The target was pyruvate synthase subunit PorC from Bacillota.

Target sequence: MKSQFMFSGIGGQGAISIGELICTAAMKKGYVVTFAPSYGQEKRGGRTMCQMVVSEEMGSPIISEADLLLVMDERSLKDYEKQVKAGGYLIINSNMVEIKPERTDIHVIYVPANDIAHEIGNAKVANMVALGVAMKHLDFVDVDSVKAELKAVFTGSKERLIPINEAALDRGYQF

Starting nanobody (both chains are numbered sequentially, with no antibody scheme): QVQLQESGGGLVQPGGSLRLSCAASGTDVRNSFLGWYRQAPGKERELVASIARVGMINYAESVEGRFTISRDNVKNTLYLQMNSLKPEDTAMYYCRDFWTESWGQGTQVTVSS

Folding the sequences together gives this model.
């Protein structure tokens, strides 16, 4: 098994954080994981991206083509659409992307991640909604494993944030 | 709230070394996703090194083999050991907690003759 995927957005959308979350879950399940956050533009309006490889074998190379791309903003779509493999998945946050991709050889999924997060009651969980949608197409980790990592991240007074992040993940997974 | 405070910057000659420190409060560096960014004059802020919660480390290509990220769980401090420094490493260096989106105030590193 080898899965190659990218998450991209602008600063404040949490694209790198959800990448770290799913990669940590995969690593704890015993997979070989490469997690490469790129371009340190976490300021507002700056693009962020992470590139990830999950495999069963040591020494997996980083490749230029992705089985899945998640874009949280319009600039990320323009920059990375060409890197999706034919037959691969492109997940688009439709609340922040108004243009359509040009590819006709891939599976395109539009998720209104910000609207769904708002319905749940917290606009800041849009990244977890998007992650839930992506997980339907990533075969190496299950929702319970990612929920376990949420509990490891949100400790002490932050434990109150676990239920709403879990709800967002579930809502995305059921999308 | 998470607070991050960088120190250890300064003026150094090419080929020299510096060790940056990032003292953290309000979070446990052992269980945090942390990184070092830098911003050179006229450039955008870039990720230099990161360490994930379970210890996965990543470096920018420009610093790989020269810089080492680490953390001290007793002192609750993130480090960046910078060796073989080049003029191109001149920048303001920032500590980042990815999950809380917290930044430090920055520490200046200047590499010149």

All structures and binding outcomes were computed, and none was checked by experiment.

## Round 1: R53->Y

Binder R53, in CDR2, formed salt bridges with target E20 and E149 and a backbone hydrogen bond to E20. It also touched target T24 and V153 and lay near the like-charged K28. R53->Y likely made the binder much looser than its parent, the starting design. The variant could not be placed reliably on the target, probably because neutral tyrosine cannot pair with the two glutamates.

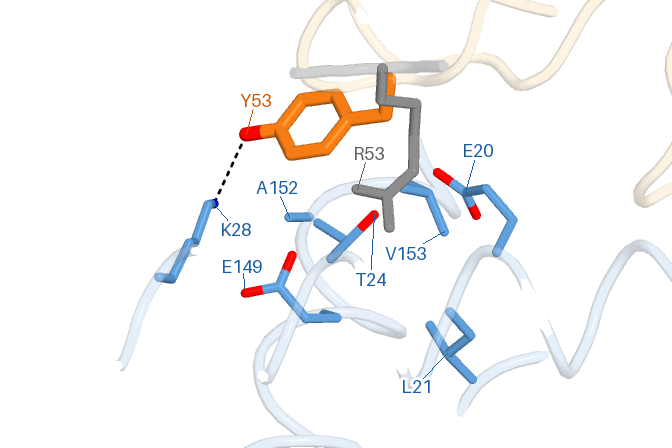
R53->Y near target E20 and E149, with the old side chain gray, the new one orange and target residues blue. The close-ups each come from a single predicted structure, whose polar contacts are dashed; the text follows the consensus of the predictions, so the two can differ.

## Round 2: S50->H, R53->N, V54->E

In the binder's CDR2, S50 grazed target P37, R53 paired with the glutamates, and V54 rested on target T24 and M27. The variant showed far poorer predicted binding and had no dependable pose. Removing a positive charge and adding a negative one near an acidic patch was a plausible cause, although no mutation was isolated.

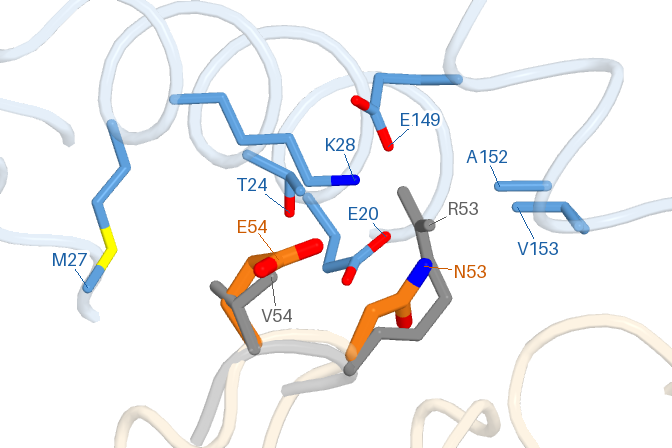
R53->N and V54->E, laid onto the parent's pose, near target E20, M27 and E149.

## Round 3: F33->P, R53->K, V54->Y

Binder F33, in CDR1, lay against target I16, E20 and F35, while R53 and V54 met the helix carrying target E20 and T24. With F33->P, R53->K and V54->Y, the binder likely ranked far below the parent. Its placement was uncertain. Lysine kept the charge, but its different shape, the lost ring at 33 or the bulk at 54 could each have interfered.

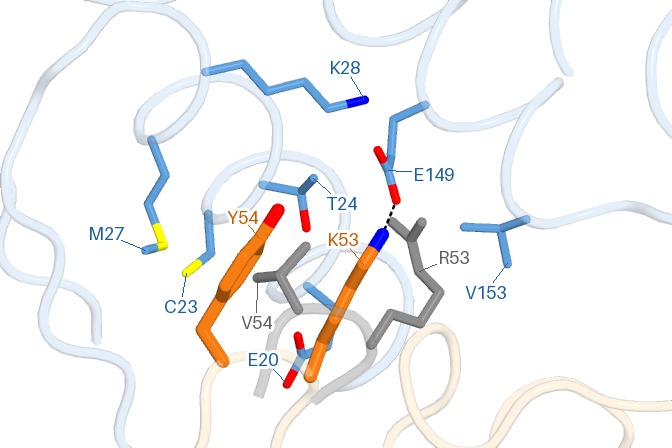
R53->K and V54->Y near target E20, T24 and M27.

## Round 4: F33->I, R53->S

Binder F33 and R53 both contacted target E20, with F33 also covering I16 and F35. For the F33->I, R53->S variant, the interface was predicted to bind far worse. No trustworthy pose emerged. Serine could not replace the salt bridges, and the separate effect of isoleucine remained unknown.

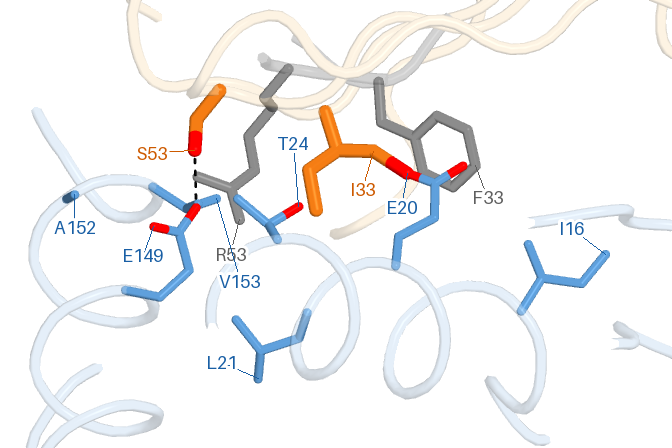
R53->S and F33->I near target I16, E20 and E149.

## Round 5: W99->Y

Binder W99, in CDR3, nestled against target S17, L21, V153 and F154 and hydrogen-bonded to E20. The W99->Y variant was predicted to bind much less strongly than the parent, and its position on the target was unresolved. Tyrosine is also an aromatic hydrogen-bond donor, but it probably could not fill this largely nonpolar site and reach E20 as the indole did.

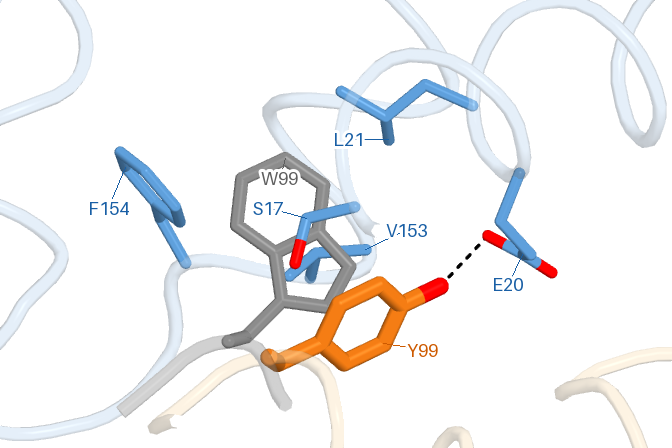
W99->Y near target S17, E20, L21, V153 and F154.

## Round 6: R30->S, A52->F, V54->L

Binder R30, in CDR1, had no stable target contact. In CDR2, A52 touched only target E20, and V54 touched T24 and M27. Together, R30->S, A52->F and V54->L were predicted to enhance binding, and the variant became the parent.

F52 spread across target E20, C23, T24, M27 and F35, L54 extended to K28, and S30 stayed clear of the target. Binder M56 lost target C23, and N58 exchanged target A36 for F35. The larger hydrophobic side chains probably filled spare room along the helix, though no single mutation could be credited.

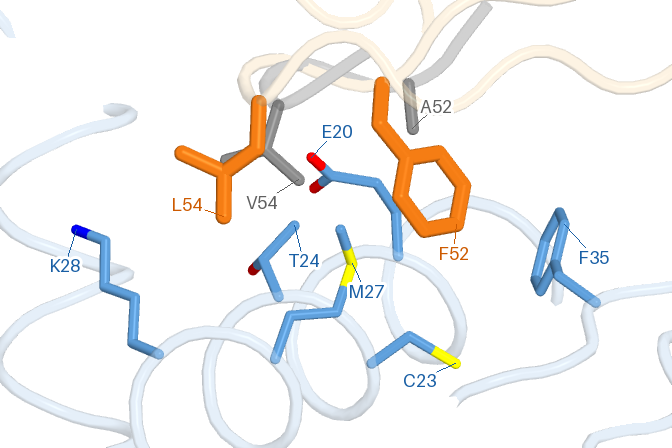
A52->F and V54->L near target C23, T24, M27, K28 and F35.

## Round 7: N31->V, F52->R

Binder N31, in CDR1, hydrogen-bonded to the backbone of target A152, and F52 covered the patch around target C23, M27 and F35. N31->V with F52->R likely made the binder much looser than the parent. No reliable pose was found. Valine could not keep the hydrogen bond, and arginine may have been ill suited to a mostly nonpolar patch, despite the nearby E20.

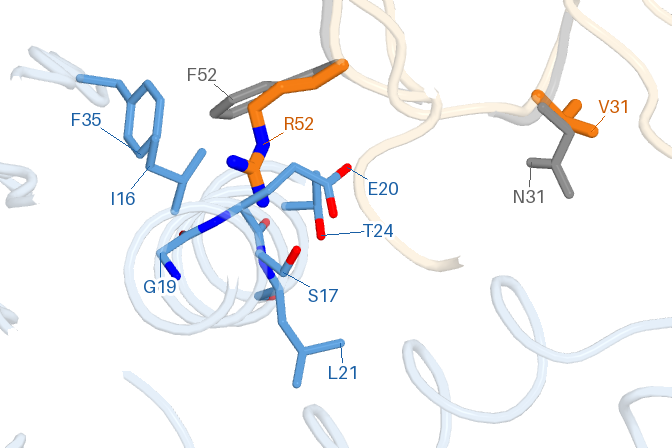
F52->R and N31->V, laid onto the parent's pose, near target E20, T24 and F35.

## Round 8: G26->H, L54->F, R96->L

Binder G26, in CDR1, made no persistent contact. L54 lay along target T24, M27 and K28, and R96, in CDR3, touched target Q13. The variant showed much poorer predicted binding.

The pose shifted. F54 no longer reached target K28, L96 met Y39 instead of Q13, and H26 remained off the target. Binder F98 gained target Y39, while N58 lost F35. The rigid ring at 54 or the loss of a long polar side chain at 96 may have unsettled the fit.

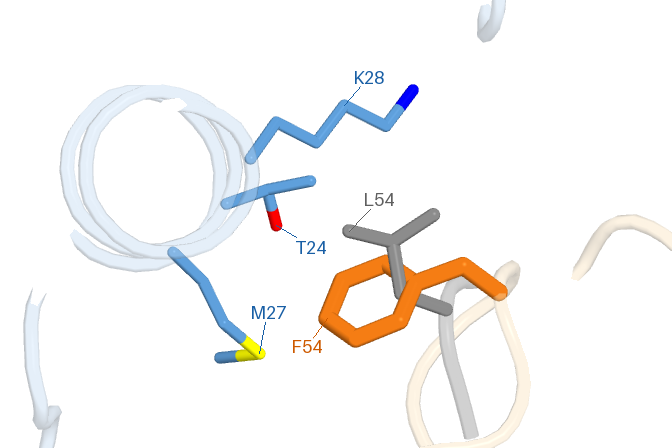
L54->F near target T24, M27 and K28.

## Round 9: N31->S

Binder N31 formed a hydrogen bond to the backbone of target A152. With N31->S, the binder likely ranked above the parent, and the mutation was carried forward. S31 made no lasting contact, and binder F33 lost target F35. The contacts did not explain the gain, but the hydrogen bond appeared dispensable.

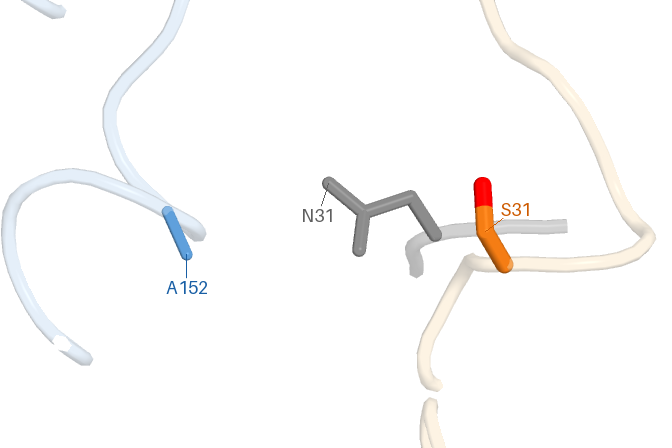
N31->S near target A152.

## Round 10: R53->K

Binder R53 still bridged target E20 and E149. With R53->K alone, the interface was predicted to bind far worse, and the variant could not be positioned with confidence. Positive charge thus seemed insufficient. Arginine's longer reach and broad guanidinium group probably let it engage both carboxylates in a way lysine could not.

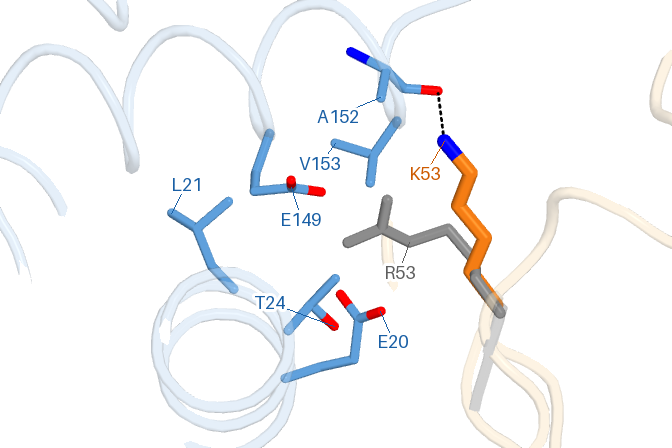
R53->K near target E20, V153 and E149.

## Round 11: F33->L, F98->L

Binder F33 touched target I16 and E20, and F98, in CDR3, also leaned on I16. The double-leucine variant was predicted to bind much less strongly than the parent.

Both leucines kept those contacts. L33 added target S17, and L98 made a backbone hydrogen bond to it. Elsewhere, binder F52 and M56 lost target M27 and L47 lost P37, while F52 gained G19 and N58 gained P37. Flat rings may have seated the binder better around target I16, but the two mutations were not separated.

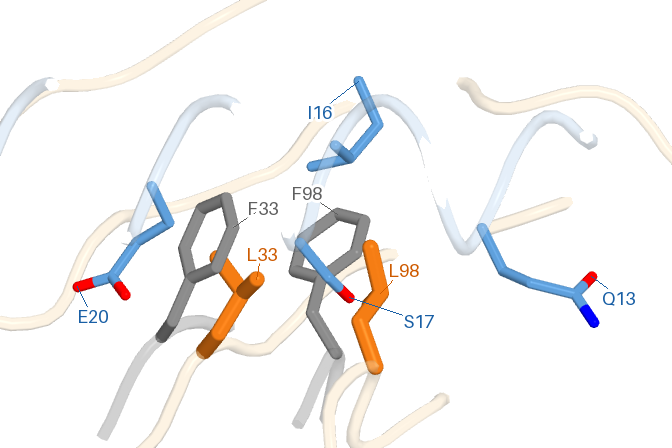
F33->L and F98->L near target I16, S17 and E20.

## Round 12: R53->K, F98->I

Binder R53 held the two target glutamates, and F98 contacted target I16. R53->K with F98->I was predicted to reduce binding sharply, and the pose was indeterminate. Lysine alone had done the same in round 10, so little could be inferred about isoleucine.

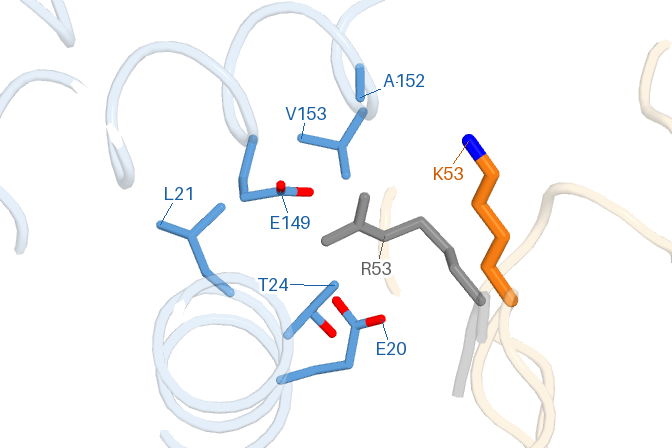
R53->K, laid onto the parent's pose, near target E20 and E149.

## Round 13: R53->T

Besides its salt bridges, binder R53 lay against target T24 and V153. R53->T likely made the binder far looser than the parent. No credible placement was obtained, presumably because short, uncharged threonine supplied neither the reach nor the ion pairs.

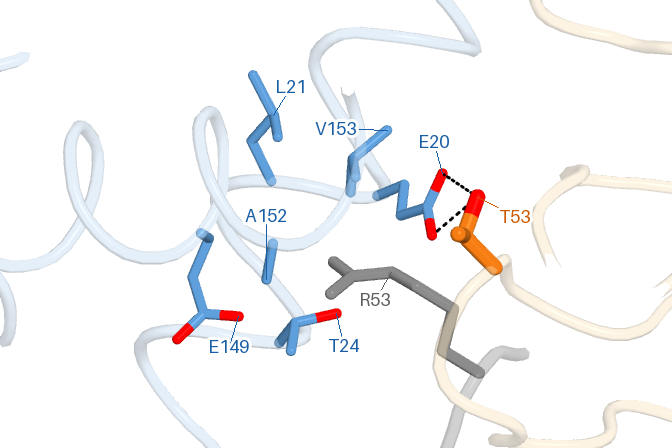
R53->T near target E20, T24, E149 and V153.

## Round 14: S31->N, F52->T, L54->V

Binder S31 had no regular contact, F52 covered target E20, C23, M27 and F35, and L54 spanned T24, M27 and K28. The variant showed poorer predicted binding.

N31 regained its hydrogen bond to target A152, but T52 reached only E20 and F35, and V54 lost K28. Binder F33 picked up target F35 and P37, and M56 regained C23. Thinner coverage of the helix probably contributed, as may the return of asparagine, in line with rounds 6 and 9.

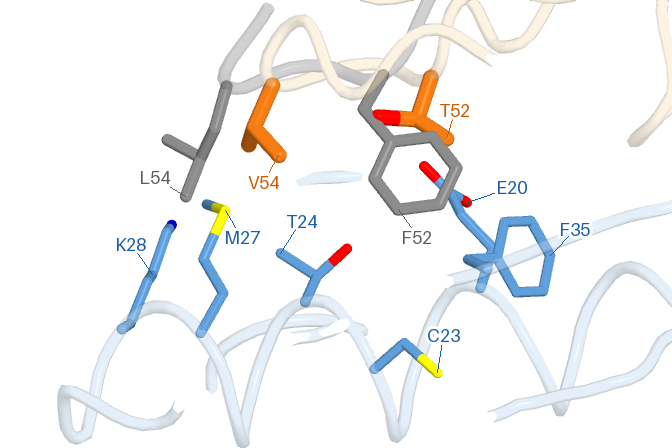
F52->T and L54->V near target C23, M27, K28 and F35.

## Round 15: N58->L, T100->Q

Binder N58, in CDR2, touched target F35, and T100, in CDR3, only brushed target K158. With N58->L and T100->Q, the binder likely ranked above the parent, which it replaced.

L58 lay against target F35 and P37. Q100 hydrogen-bonded to target T155 and the backbone of V153, and binder R96 gained a hydrogen bond to Q13. Binder L47 lost target P37, and F52 and M56 lost M27. Leucine plausibly suited the nonpolar strand, while the longer glutamine could reach new polar partners. Either or both may have produced the gain.

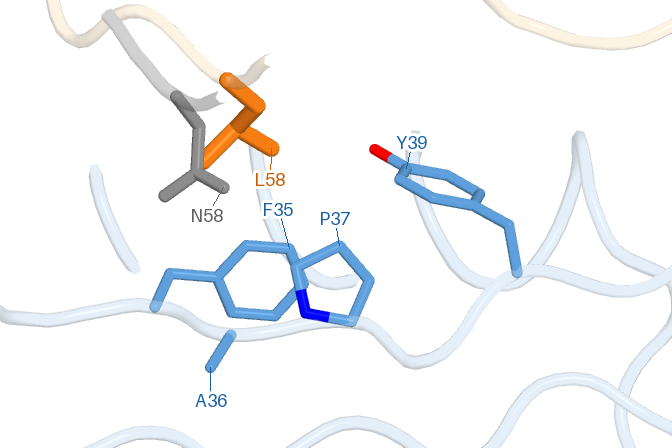
N58->L near target F35, A36, P37 and Y39.

## Round 16: W99->F, Q100->T

Binder W99 occupied the site lined by target L21, V153 and F154 and hydrogen-bonded to E20, while Q100 bonded to target V153 and T155. For the W99->F, Q100->T variant, the interface was predicted to bind far worse.

F99 lost target F154 and touched E20 without a hydrogen bond. T100 met only target K158, and binder F98 regained I16. The missing hydrogen bonds and smaller ring probably both mattered, consistent with the preference for tryptophan in round 5.

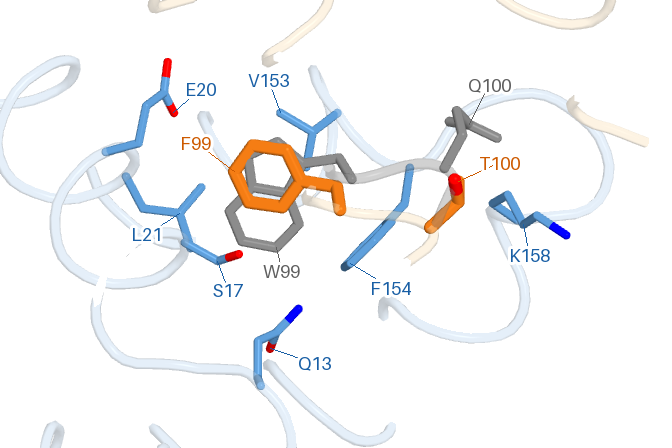
W99->F and Q100->T near target E20, V153, F154 and K158.

## Round 17: F33->A, R53->M

Binder F33 sat against target I16 and E20, and R53 paired with E20 and E149. The F33->A, R53->M variant was predicted to bind much less strongly than the parent and lacked a well-defined pose. Methionine offered a long chain but no charge, and alanine may also have left a gap.

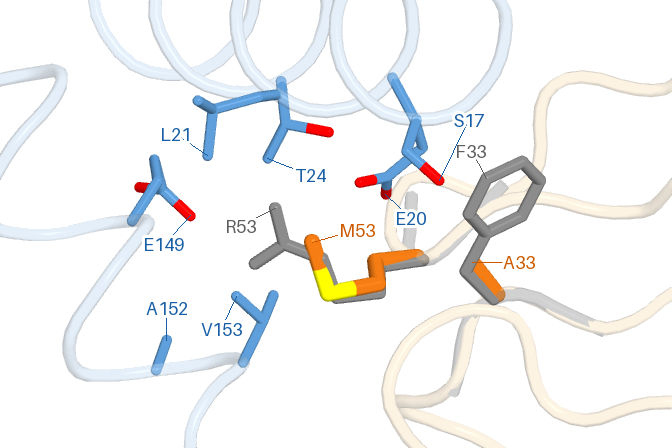
R53->M and F33->A, laid onto the parent's pose, near target S17, E20 and E149.

## Round 18: R53->F

Binder R53 retained its salt bridges and its contacts with target T24 and V153. R53->F was predicted to reduce binding greatly, again without a reliable pose. As with tyrosine, an aromatic ring apparently could not stand in for the guanidinium group.

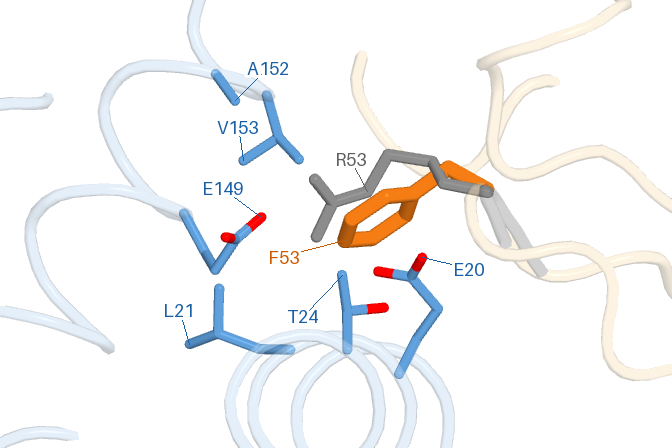
R53->F, laid onto the parent's pose, near target E20, E149 and V153.

## Final design and target preferences

The best design came from round 15 and carried R30->S, N31->S, A52->F, V54->L, N58->L and T100->Q. It was predicted to bind far better than the starting nanobody, with a confidently modelled interface.

Final sequence: QVQLQESGGGLVQPGGSLRLSCAASGTDVSSSFLGWYRQAPGKERELVASIFRLGMILYAESVEGRFTISRDNVKNTLYLQMNSLKPEDTAMYYCRDFWQESWGQGTQVTVSS

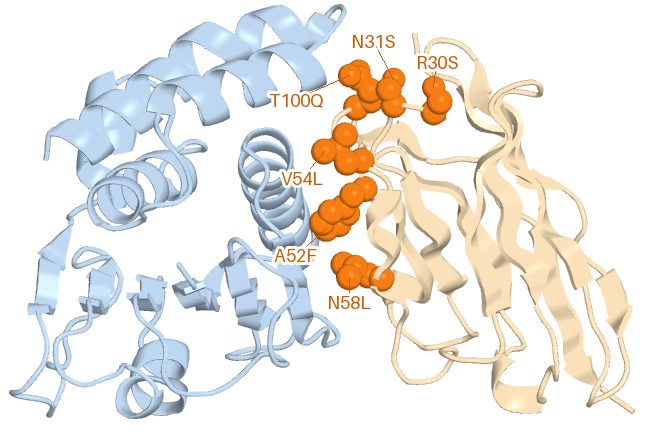
The final complex, with the target pale blue, the binder pale orange and the side chains that differ from the start as orange spheres.

The predictions favored two binder anchors around target E20. One was arginine at 53, bridging E20 and E149. Every variant that replaced it fared far worse, even with lysine. The other was tryptophan at 99, which covered target L21, V153 and F154 while hydrogen-bonding to E20.

Around these anchors, the predictions favored hydrophobic binder residues: phenylalanine at 52 against target C23 and F35, leucine at 54 along T24, M27 and K28, and leucine at 58 over F35 and P37. Polar residues suited the edges, where binder Q100 bonded to target V153 and T155, R96 bonded to Q13, and E101 formed a salt bridge with K158. Serine was preferred to asparagine at binder 31, the only gain traced to a single mutation.

The predictions argued most clearly against replacing binder R53 or shrinking W99. On weaker evidence from combined mutations, they also argued against removing the rings at binder 33 and 98, placing a charged or small residue at 52, and placing an acidic or aromatic residue at 54.